# Mutating a nanobody against ribosomal protein bL25

The target was large ribosomal subunit protein bL25 from Enterobacterales.

Target sequence: MFTINAMKRTSKGKGSNRRLRASNKFPAVIYGGKESAIPITLEQETLINIQKNIDFYREILKLVVDNQEIKVKVQAVQRHPFKPKFYHIDFIRI

Starting nanobody, numbered sequentially rather than by an antibody scheme: EVQLVESGGGLVQPGRSLTLSCAASGFDIGGETMGWYRQAPGKQRELVAAIGLFRTKYADSVKGRFTISRDNAKNSIYLQMNSLRPEDTALYYCAIIMGSWSDIDGDDGDNYWGQGTQVTVSS

Backbone model:
């Protein structure tokens, strides 16, 4: 089971997301279950290394947000077509 | 350079079937969020079907009649359209969906689009 540290996002929108990506981060979201969606930020290097193992896409993951662990699965992935980088990831609560 | 090339459109009678194909080049579609959209004359472009890693989503108007699929070996997605109706007449676009799955019917401004293939359902 992979454990991934994530930071809540307080800023939203295209300008904020562009700034995140310029600092080698990217936006993601946690949703599903009975709780509200959580917009988060992830580090490119961390995710690029983890995703080399195909189990990242298949198995339950643990996201750590504000010292709380959330069990999720990858729901959808959006990648840059011209760069080996993530654009956005959807996680669904388990 | 990313290119999406749609094919398989045409003129068909109501009740018949068509299969649309979308071949991607310059980009590996494996695991990406992809979709089919359509735009009828005078209407806004609308999502028809989307395919992600584990799930598909369909517009209510096509559920049970259309099926989206992916073939990673051919770097392609398909739309099987059965029981076609005149209201399915539209220009159909393949897309790489850049937005969140949770808001897949929303803002499509960052999507990458093909040129489209025309489907006309008429007697």
């Amino acid at each position: 089971m992979f454990t991934i540290n994530a930071m809540k996002r307080t800023s939203k929108g295209k300008g904020s997301n562009r700034r995140l990506r310029a600092s080698n981060k990217f936006p993601a979201v946690i949703y599903g279950g009975k709780e509200s969606a959580i917009p988060i930020t992830l580090e490119q290097e961390t995710l690029i290394n983890i995703q080399k193992n195909i189990d990242f896409y298949r198995e339950i993951l643990k996201l750590v947000v504000d010292n709380q662990e959330i069990k999720v699965k990858v729901q959808a992935v959006q990648r840059h077509p011209f760069k080996p980088k993530f654009y956005h990831i959807d996680f669904i609560r388990i | 350079e990313v290119q999406l090339v749609e094919s398989g459109g045409g003129l068909v009678q109501p009740g018949r079937s068509l299969t649309l194909s979308c071949a991607a080049s310059g980009f590996d579609i494996g695991g990406e969020t992809m979709g089919w959209y359509r735009q009828a004359p005078g209407k806004q472009r609308e999502l028809v079907a989307a395919i992600g890693l584990f799930r598909t989503k369909y517009a209510d108007s096509v559920k049970g009649r259309f099926t989206i699929s992916r073939d990673n070996a051919k770097n392609s997605i398909y739309l099987q359209m059965n029981s076609l109706r005149p209201e399915d007449t539209a220009l159909y676009y393949c897309a790489i969906i850049m937005g969140s799955w949770s808001d897949i019917d929303g803002d499509d401004g960052d999507n990458y689009w093909g040129q489209g293939t025309q489907v006309t359902v008429s007697s």

All structures and changes in binding described here were computed, not measured.

1. The first mutant carried M98Y, replacing a CDR3 methionine that lay against target Y87. Following this mutation, predicted binding was reduced, and the starting design remained the incumbent. The mutant could not be placed reliably on the target, so its contacts were unknown. A rigid ring may have fitted poorly where a flexible chain had been.

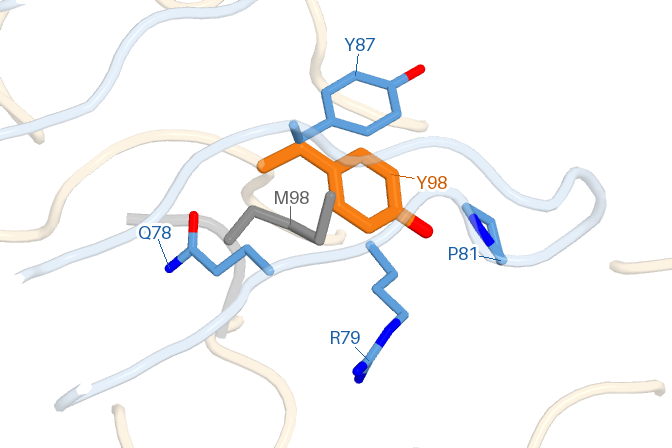
M98Y near target Q78, R79, P81 and Y87, with the old side chain in gray, the new one in orange and target residues in blue. Each close-up shows one of several predicted models, with close polar atoms joined by dashes; the text goes by what most predictions agree on, which may be fewer bonds.

2. S102L changed a CDR3 serine that touched target Y31 and hydrogen-bonded through its backbone to target D90. The consequence was stronger predicted binding, and this mutant became the incumbent. Leucine made the same two contacts. A nonpolar side chain probably suited the aromatic ring of Y31 better than a hydroxyl, which is costly to remove from water.

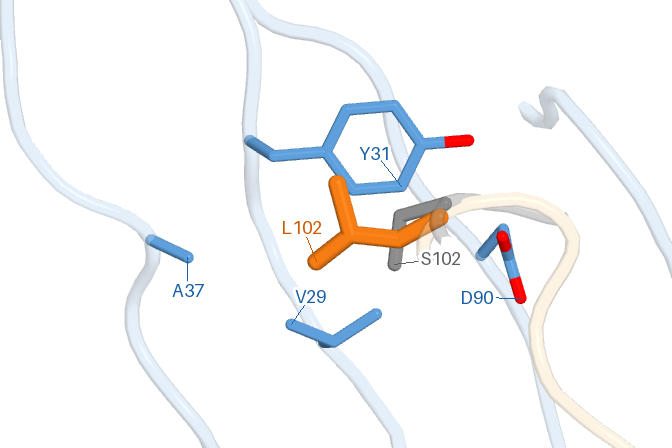
S102L beside target V29, Y31, A37 and D90.

3. Y112G removed a CDR3 ring that rested on target P81. Checked in silico, it looked like a major downgrade and was dropped. No dependable model of the complex emerged. Aromatic rings stack well on proline, so glycine likely gave up useful packing while also loosening the binder's backbone.

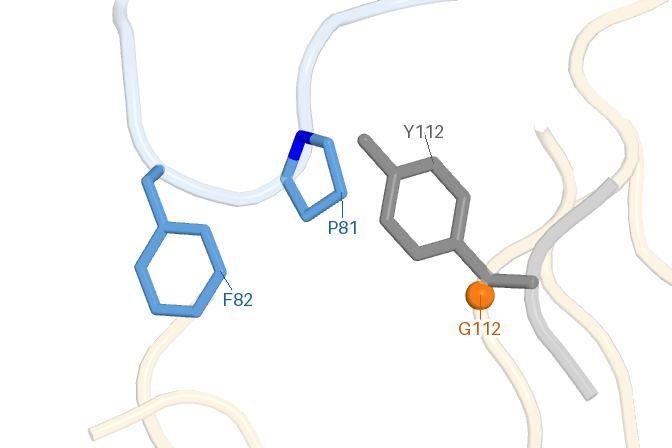
Y112G next to target P81 and F82.

4. T33M lengthened a CDR1 residue that, in the incumbent, only grazed target strand residues A76, V77 and Q78. As a result, predicted affinity fell sharply, and threonine stayed. The mutant's position on the target was uncertain. One possibility is that methionine reached too far for the space beside this strand.

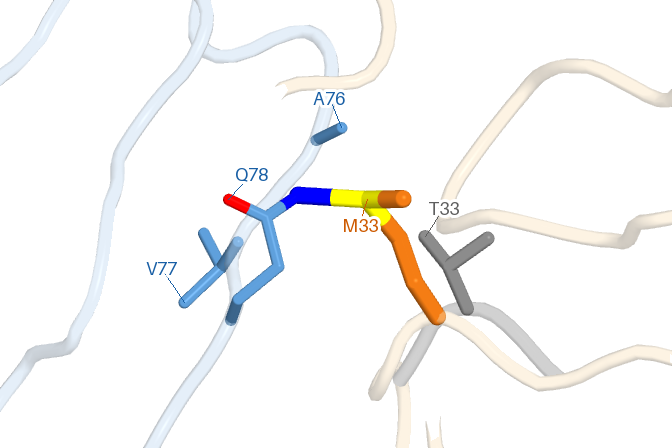
T33M alongside target A76, V77 and Q78.

5. L102A trimmed the binder's new leucine, which contacted target Y31 and made a backbone hydrogen bond to target D90. Following the mutation, computed binding was essentially unaltered, and the incumbent kept leucine. Alanine retained both contacts, while binder T33 gained a hydrogen bond to the backbone of target V77. A methyl group apparently supplied enough nonpolar surface here.

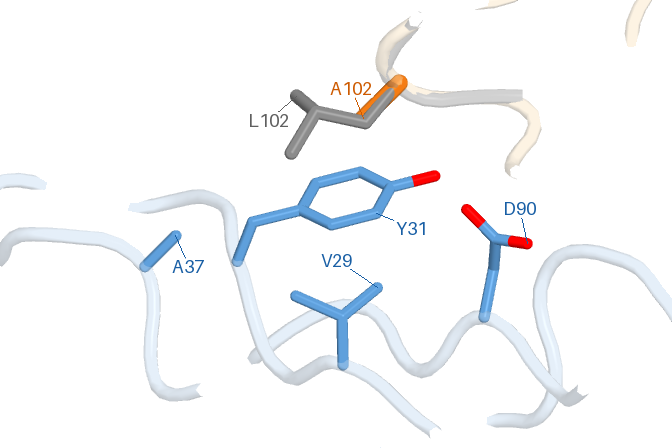
L102A with target V29, Y31, A37 and D90.

6. F54I replaced a CDR2 phenylalanine in only glancing contact with target Y57, V74 and Q75. The consequence was greatly strengthened binding in the prediction, so the mutation joined S102L in the incumbent. Isoleucine packed against Q75 and hydrogen-bonded to it through the binder's backbone. Binder T33 also gained two hydrogen bonds to the backbone of target V77 and one to target Q78. The more compact hydrophobic residue may have let both loops settle against the target strand.

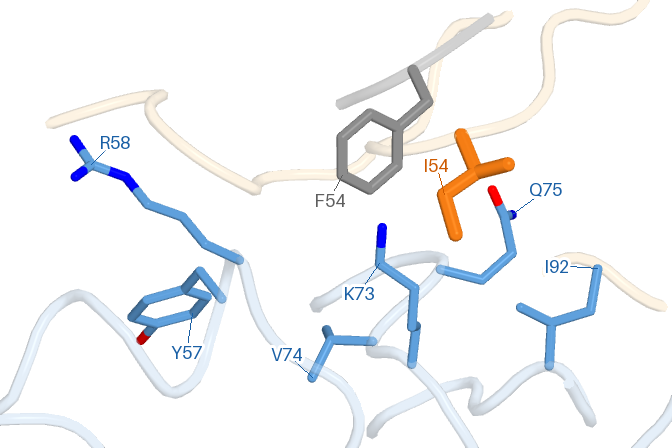
F54I among target Y57, K73, V74, Q75 and I92.

7. G52Q added a side chain to a CDR2 glycine that just brushed target Q75. On computational testing, the mutant looked like a much poorer binder and was set aside. It yielded no trustworthy binding arrangement. Glutamine may have needed more room than was available, or disturbed a loop shape that depended on glycine.

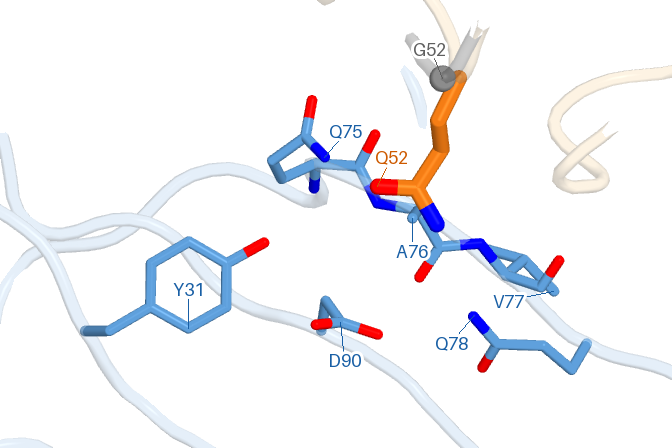
G52Q laid onto the earlier design's pose, with target Y31, Q75, A76, V77, Q78 and D90.

8. G52P put proline in place of the same binder glycine at the edge of target Q75. As a result, expected affinity dropped steeply, and glycine was retained. Again the complex could not be modelled with confidence. Proline adds bulk and restricts the backbone, and together with glutamine it suggested that this position needed glycine's small size or flexibility, despite making little contact.

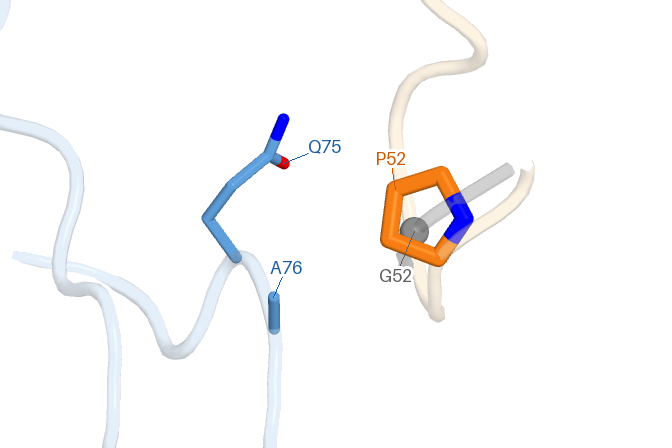
G52P close to target Q75 and A76.

9. L102G removed the binder leucine that by now lay against both V29 and Y31 of the target. Following this mutation, predicted binding was greatly reduced, and the incumbent stood. Glycine made only marginal contact with target D90, and binder S100 lost its hydrogen bond to that residue. Since alanine had been tolerated, the likely cause was the loss of the last side-chain carbon, a more mobile CDR3, or both.

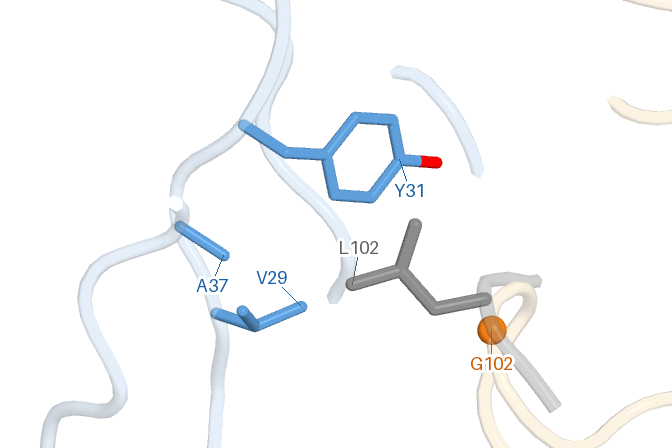
L102G facing target V29, Y31 and A37.

10. M98I exchanged the binder methionine on target Y87 for a branched residue of similar size. The consequence was weaker modelled binding, so methionine was kept. Isoleucine still touched Y87, and binder R55 gained packing against target Y31, so the contacts did not explain the decline. Branching close to the backbone may have suited this site less well than a pliable, straight chain.

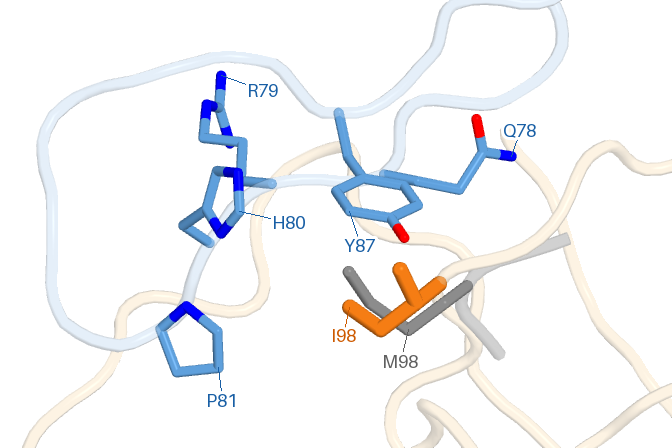
M98I with target Q78, R79, H80, P81 and Y87.

11. L102P substituted proline for the CDR3 leucine that covered target V29 and Y31. Checked in silico, it looked like a severe downgrade and was not carried forward. No reliable placement was found. Although nonpolar, proline lacks a backbone amide hydrogen and allows few backbone angles, which could have distorted this part of the loop.

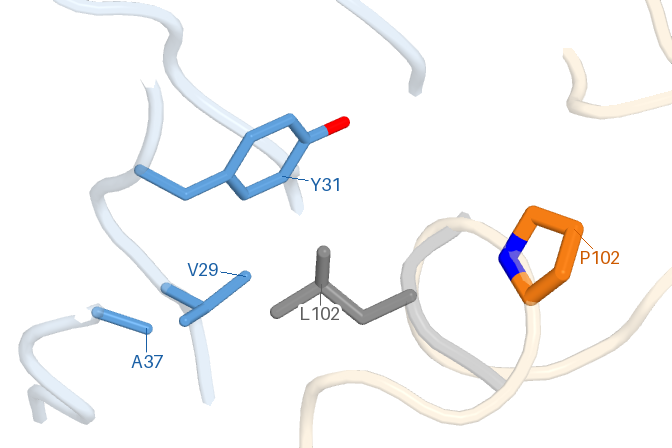
L102P near target V29, Y31 and A37.

12. G99A added a methyl group to a CDR3 glycine whose backbone hydrogen-bonded to target Q78. As a result, predicted affinity increased, and the incumbent now carried F54I, G99A and S102L. Alanine kept that bond and made no new contact, leaving the gain unexplained at the interface. Being less flexible than glycine, it may have helped hold the loop in its bound shape.

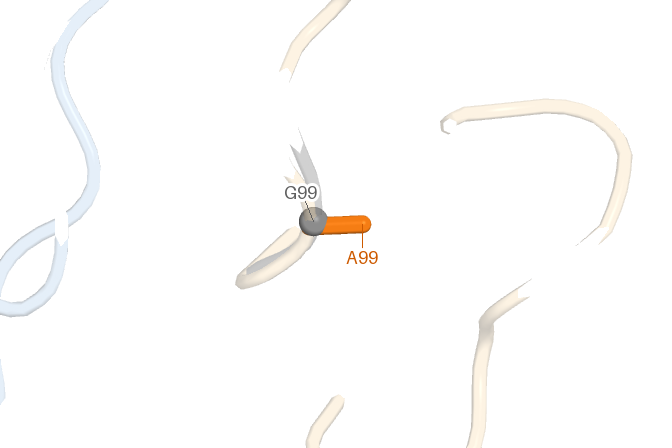
G99A, with no target residue close enough to be drawn.

13. M98G deleted the neighboring binder side chain, which now packed against target R79 as well as Y87. Following the mutation, computed binding was much reduced, and the mutant was discarded. Glycine scarcely reached target Q78 and Y87. Binder L53 picked up contact with target Y57, but binder W101 lost its packing on target Y31, and binder D110 its hydrogen bond to Y87. Methionine seemed both to fill space and to support the rest of CDR3.

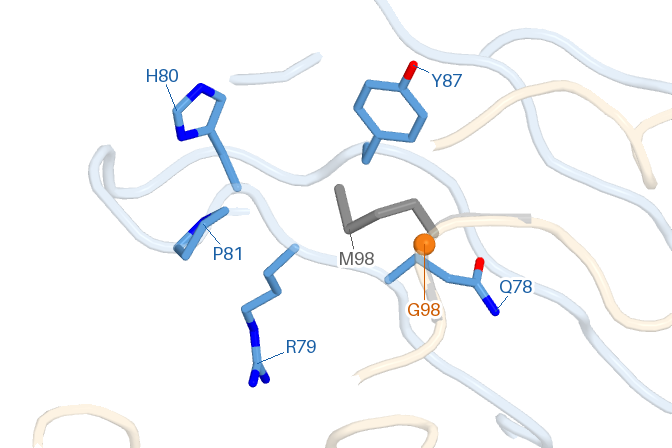
M98G beside target Q78, R79, H80, P81 and Y87.

14. I54Q put a polar residue in place of the CDR2 isoleucine that met target Q75 through packing and a backbone hydrogen bond. The predicted consequence was weakened binding, and isoleucine stayed. Glutamine kept both interactions, touched target K73 and I92, and hydrogen-bonded to the backbone of target V74. Binder G30, G31 and L53 gained contacts too. These additions did not account for the outcome; perhaps burying a polar amide cost more than they returned.

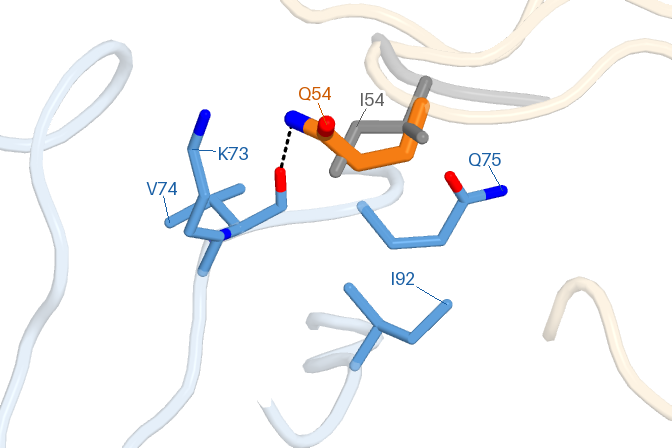
I54Q among target K73, V74, Q75 and I92.

15. I54N replaced the same binder isoleucine on target Q75 with a shorter amide. Assessed by computation, it looked like a large step down, and the incumbent was unchanged. Asparagine held no stable contact with the target. Binder T33 lost its hydrogen bonds to target V77 and binder L53 lost contact with target V74, although binder D107 gained packing against target K14. Asparagine probably offered neither isoleucine's hydrophobic surface nor glutamine's partly compensating reach.

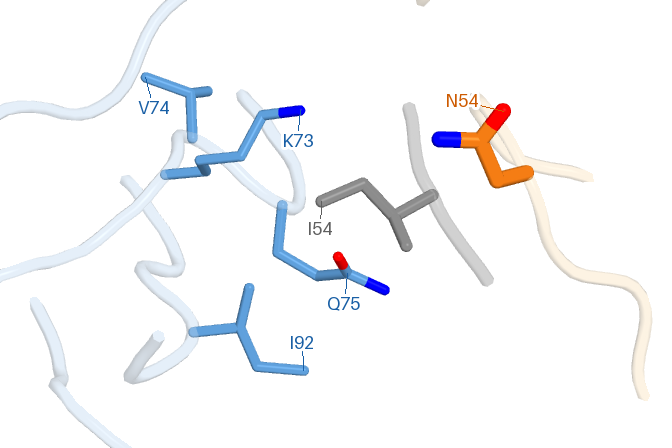
I54N next to target K73, V74, Q75 and I92.

16. E32Y replaced a CDR1 glutamate that formed a salt bridge with target R79, packed against it and hydrogen-bonded to its backbone. As a result, modelled affinity rose, and the mutation was added to the incumbent. Tyrosine lay against target R79 and P81. Binder L53, I96 and M98 gained packing with target Y57, P81 and H80, respectively, while binder V2 left target F82 and binder T33 lost its bond to target Q78. Broad ring contact with this loop was plausibly worth more than a salt bridge competing with water.

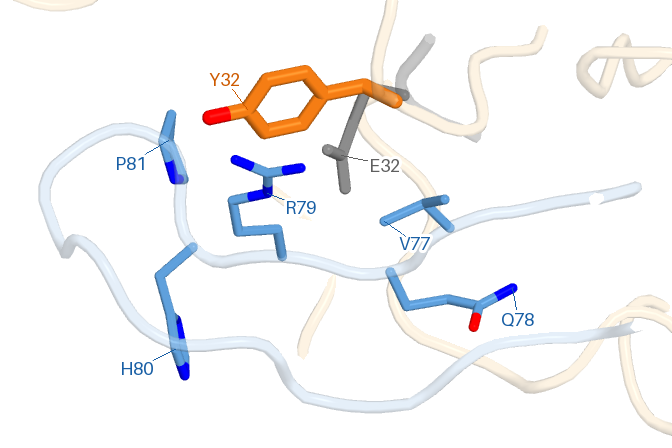
E32Y alongside target V77, Q78, R79, H80 and P81.

17. M98H changed the binder methionine that now nestled among target R79, H80 and Y87. Following this mutation, predicted binding was far weaker, so methionine remained. Histidine touched R79 and H80 and hydrogen-bonded to the R79 backbone, but no longer met Y87. Binder Y112 lost its packing and hydrogen bond with H80, though binder V2 regained target F82. The polar ring seemed unable to fill the site as methionine had.

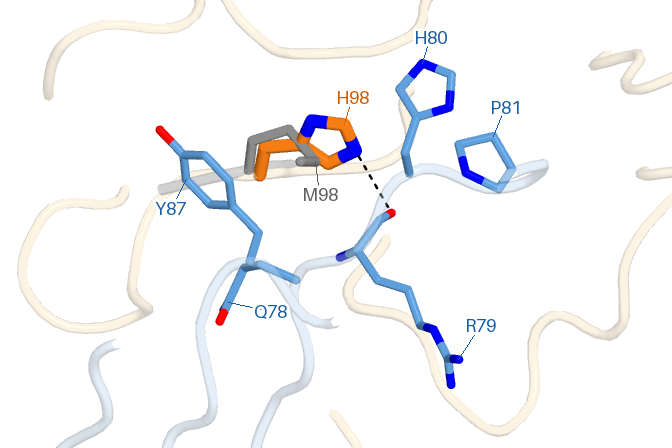
M98H near target Q78, R79, H80, P81 and Y87.

18. T33L replaced the CDR1 threonine that hydrogen-bonded to the backbone of target V77 through both its hydroxyl and its own backbone. The consequence was roughly preserved binding in the prediction, and the incumbent kept threonine. Leucine retained the bond between backbones and packed against target A76. Binder G31 gained a backbone bond to V77 and binder I54 reached target I92, while binder W101 lost packing on target D90. The gains apparently offset the losses, and leucine may have fitted where the longer methionine had not, although the surrounding design had since changed.

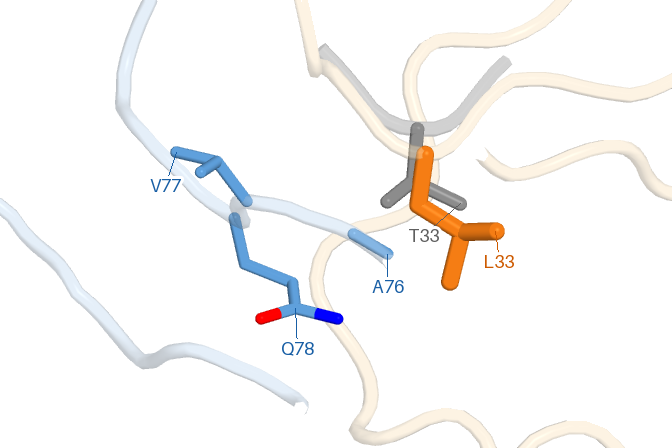
T33L with target A76, V77 and Q78.

The best design overall was mutant 16, which combined E32Y, F54I, G99A and S102L. It was predicted to bind far better than the starting nanobody, and its interface was modelled with confidence.

Final sequence: EVQLVESGGGLVQPGRSLTLSCAASGFDIGGYTMGWYRQAPGKQRELVAAIGLIRTKYADSVKGRFTISRDNAKNSIYLQMNSLRPEDTALYYCAIIMASWLDIDGDDGDNYWGQGTQVTVSS

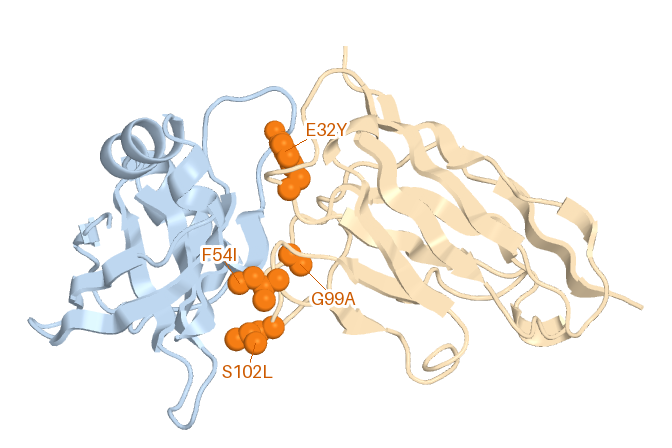
The whole final complex, with the target in pale blue, the binder in pale orange and the side chains of E32Y, F54I, G99A and S102L as orange spheres.

Along the target strand from K73 to Q78, the predictions favored a close approach with backbone hydrogen bonds, made by binder T33, L53, I54, R55 and A99. Binder position 54 did best with compact, hydrophobic isoleucine, and position 52 with glycine. Position 33 accepted threonine or leucine, and position 99 preferred alanine to glycine.

Around the target loop from R79 to F82, they favored aromatic packing from binder Y32 and Y112, with flexible M98 reaching across to target Y87. Near target V29 and Y31, beside binder W101, position 102 called for a nonpolar side chain such as leucine or alanine. Binder D107 added a salt bridge to target K14, though its value went untested.

The predictions argued against glutamine or proline at binder position 52, phenylalanine or amides at 54, methionine at 33, rings or isoleucine at 98, proline at 102, and glycine at 98, 102 or 112. Overall they favored well-fitted nonpolar surface on loops that kept their shape, and extra hydrogen bonds alone were a poor guide.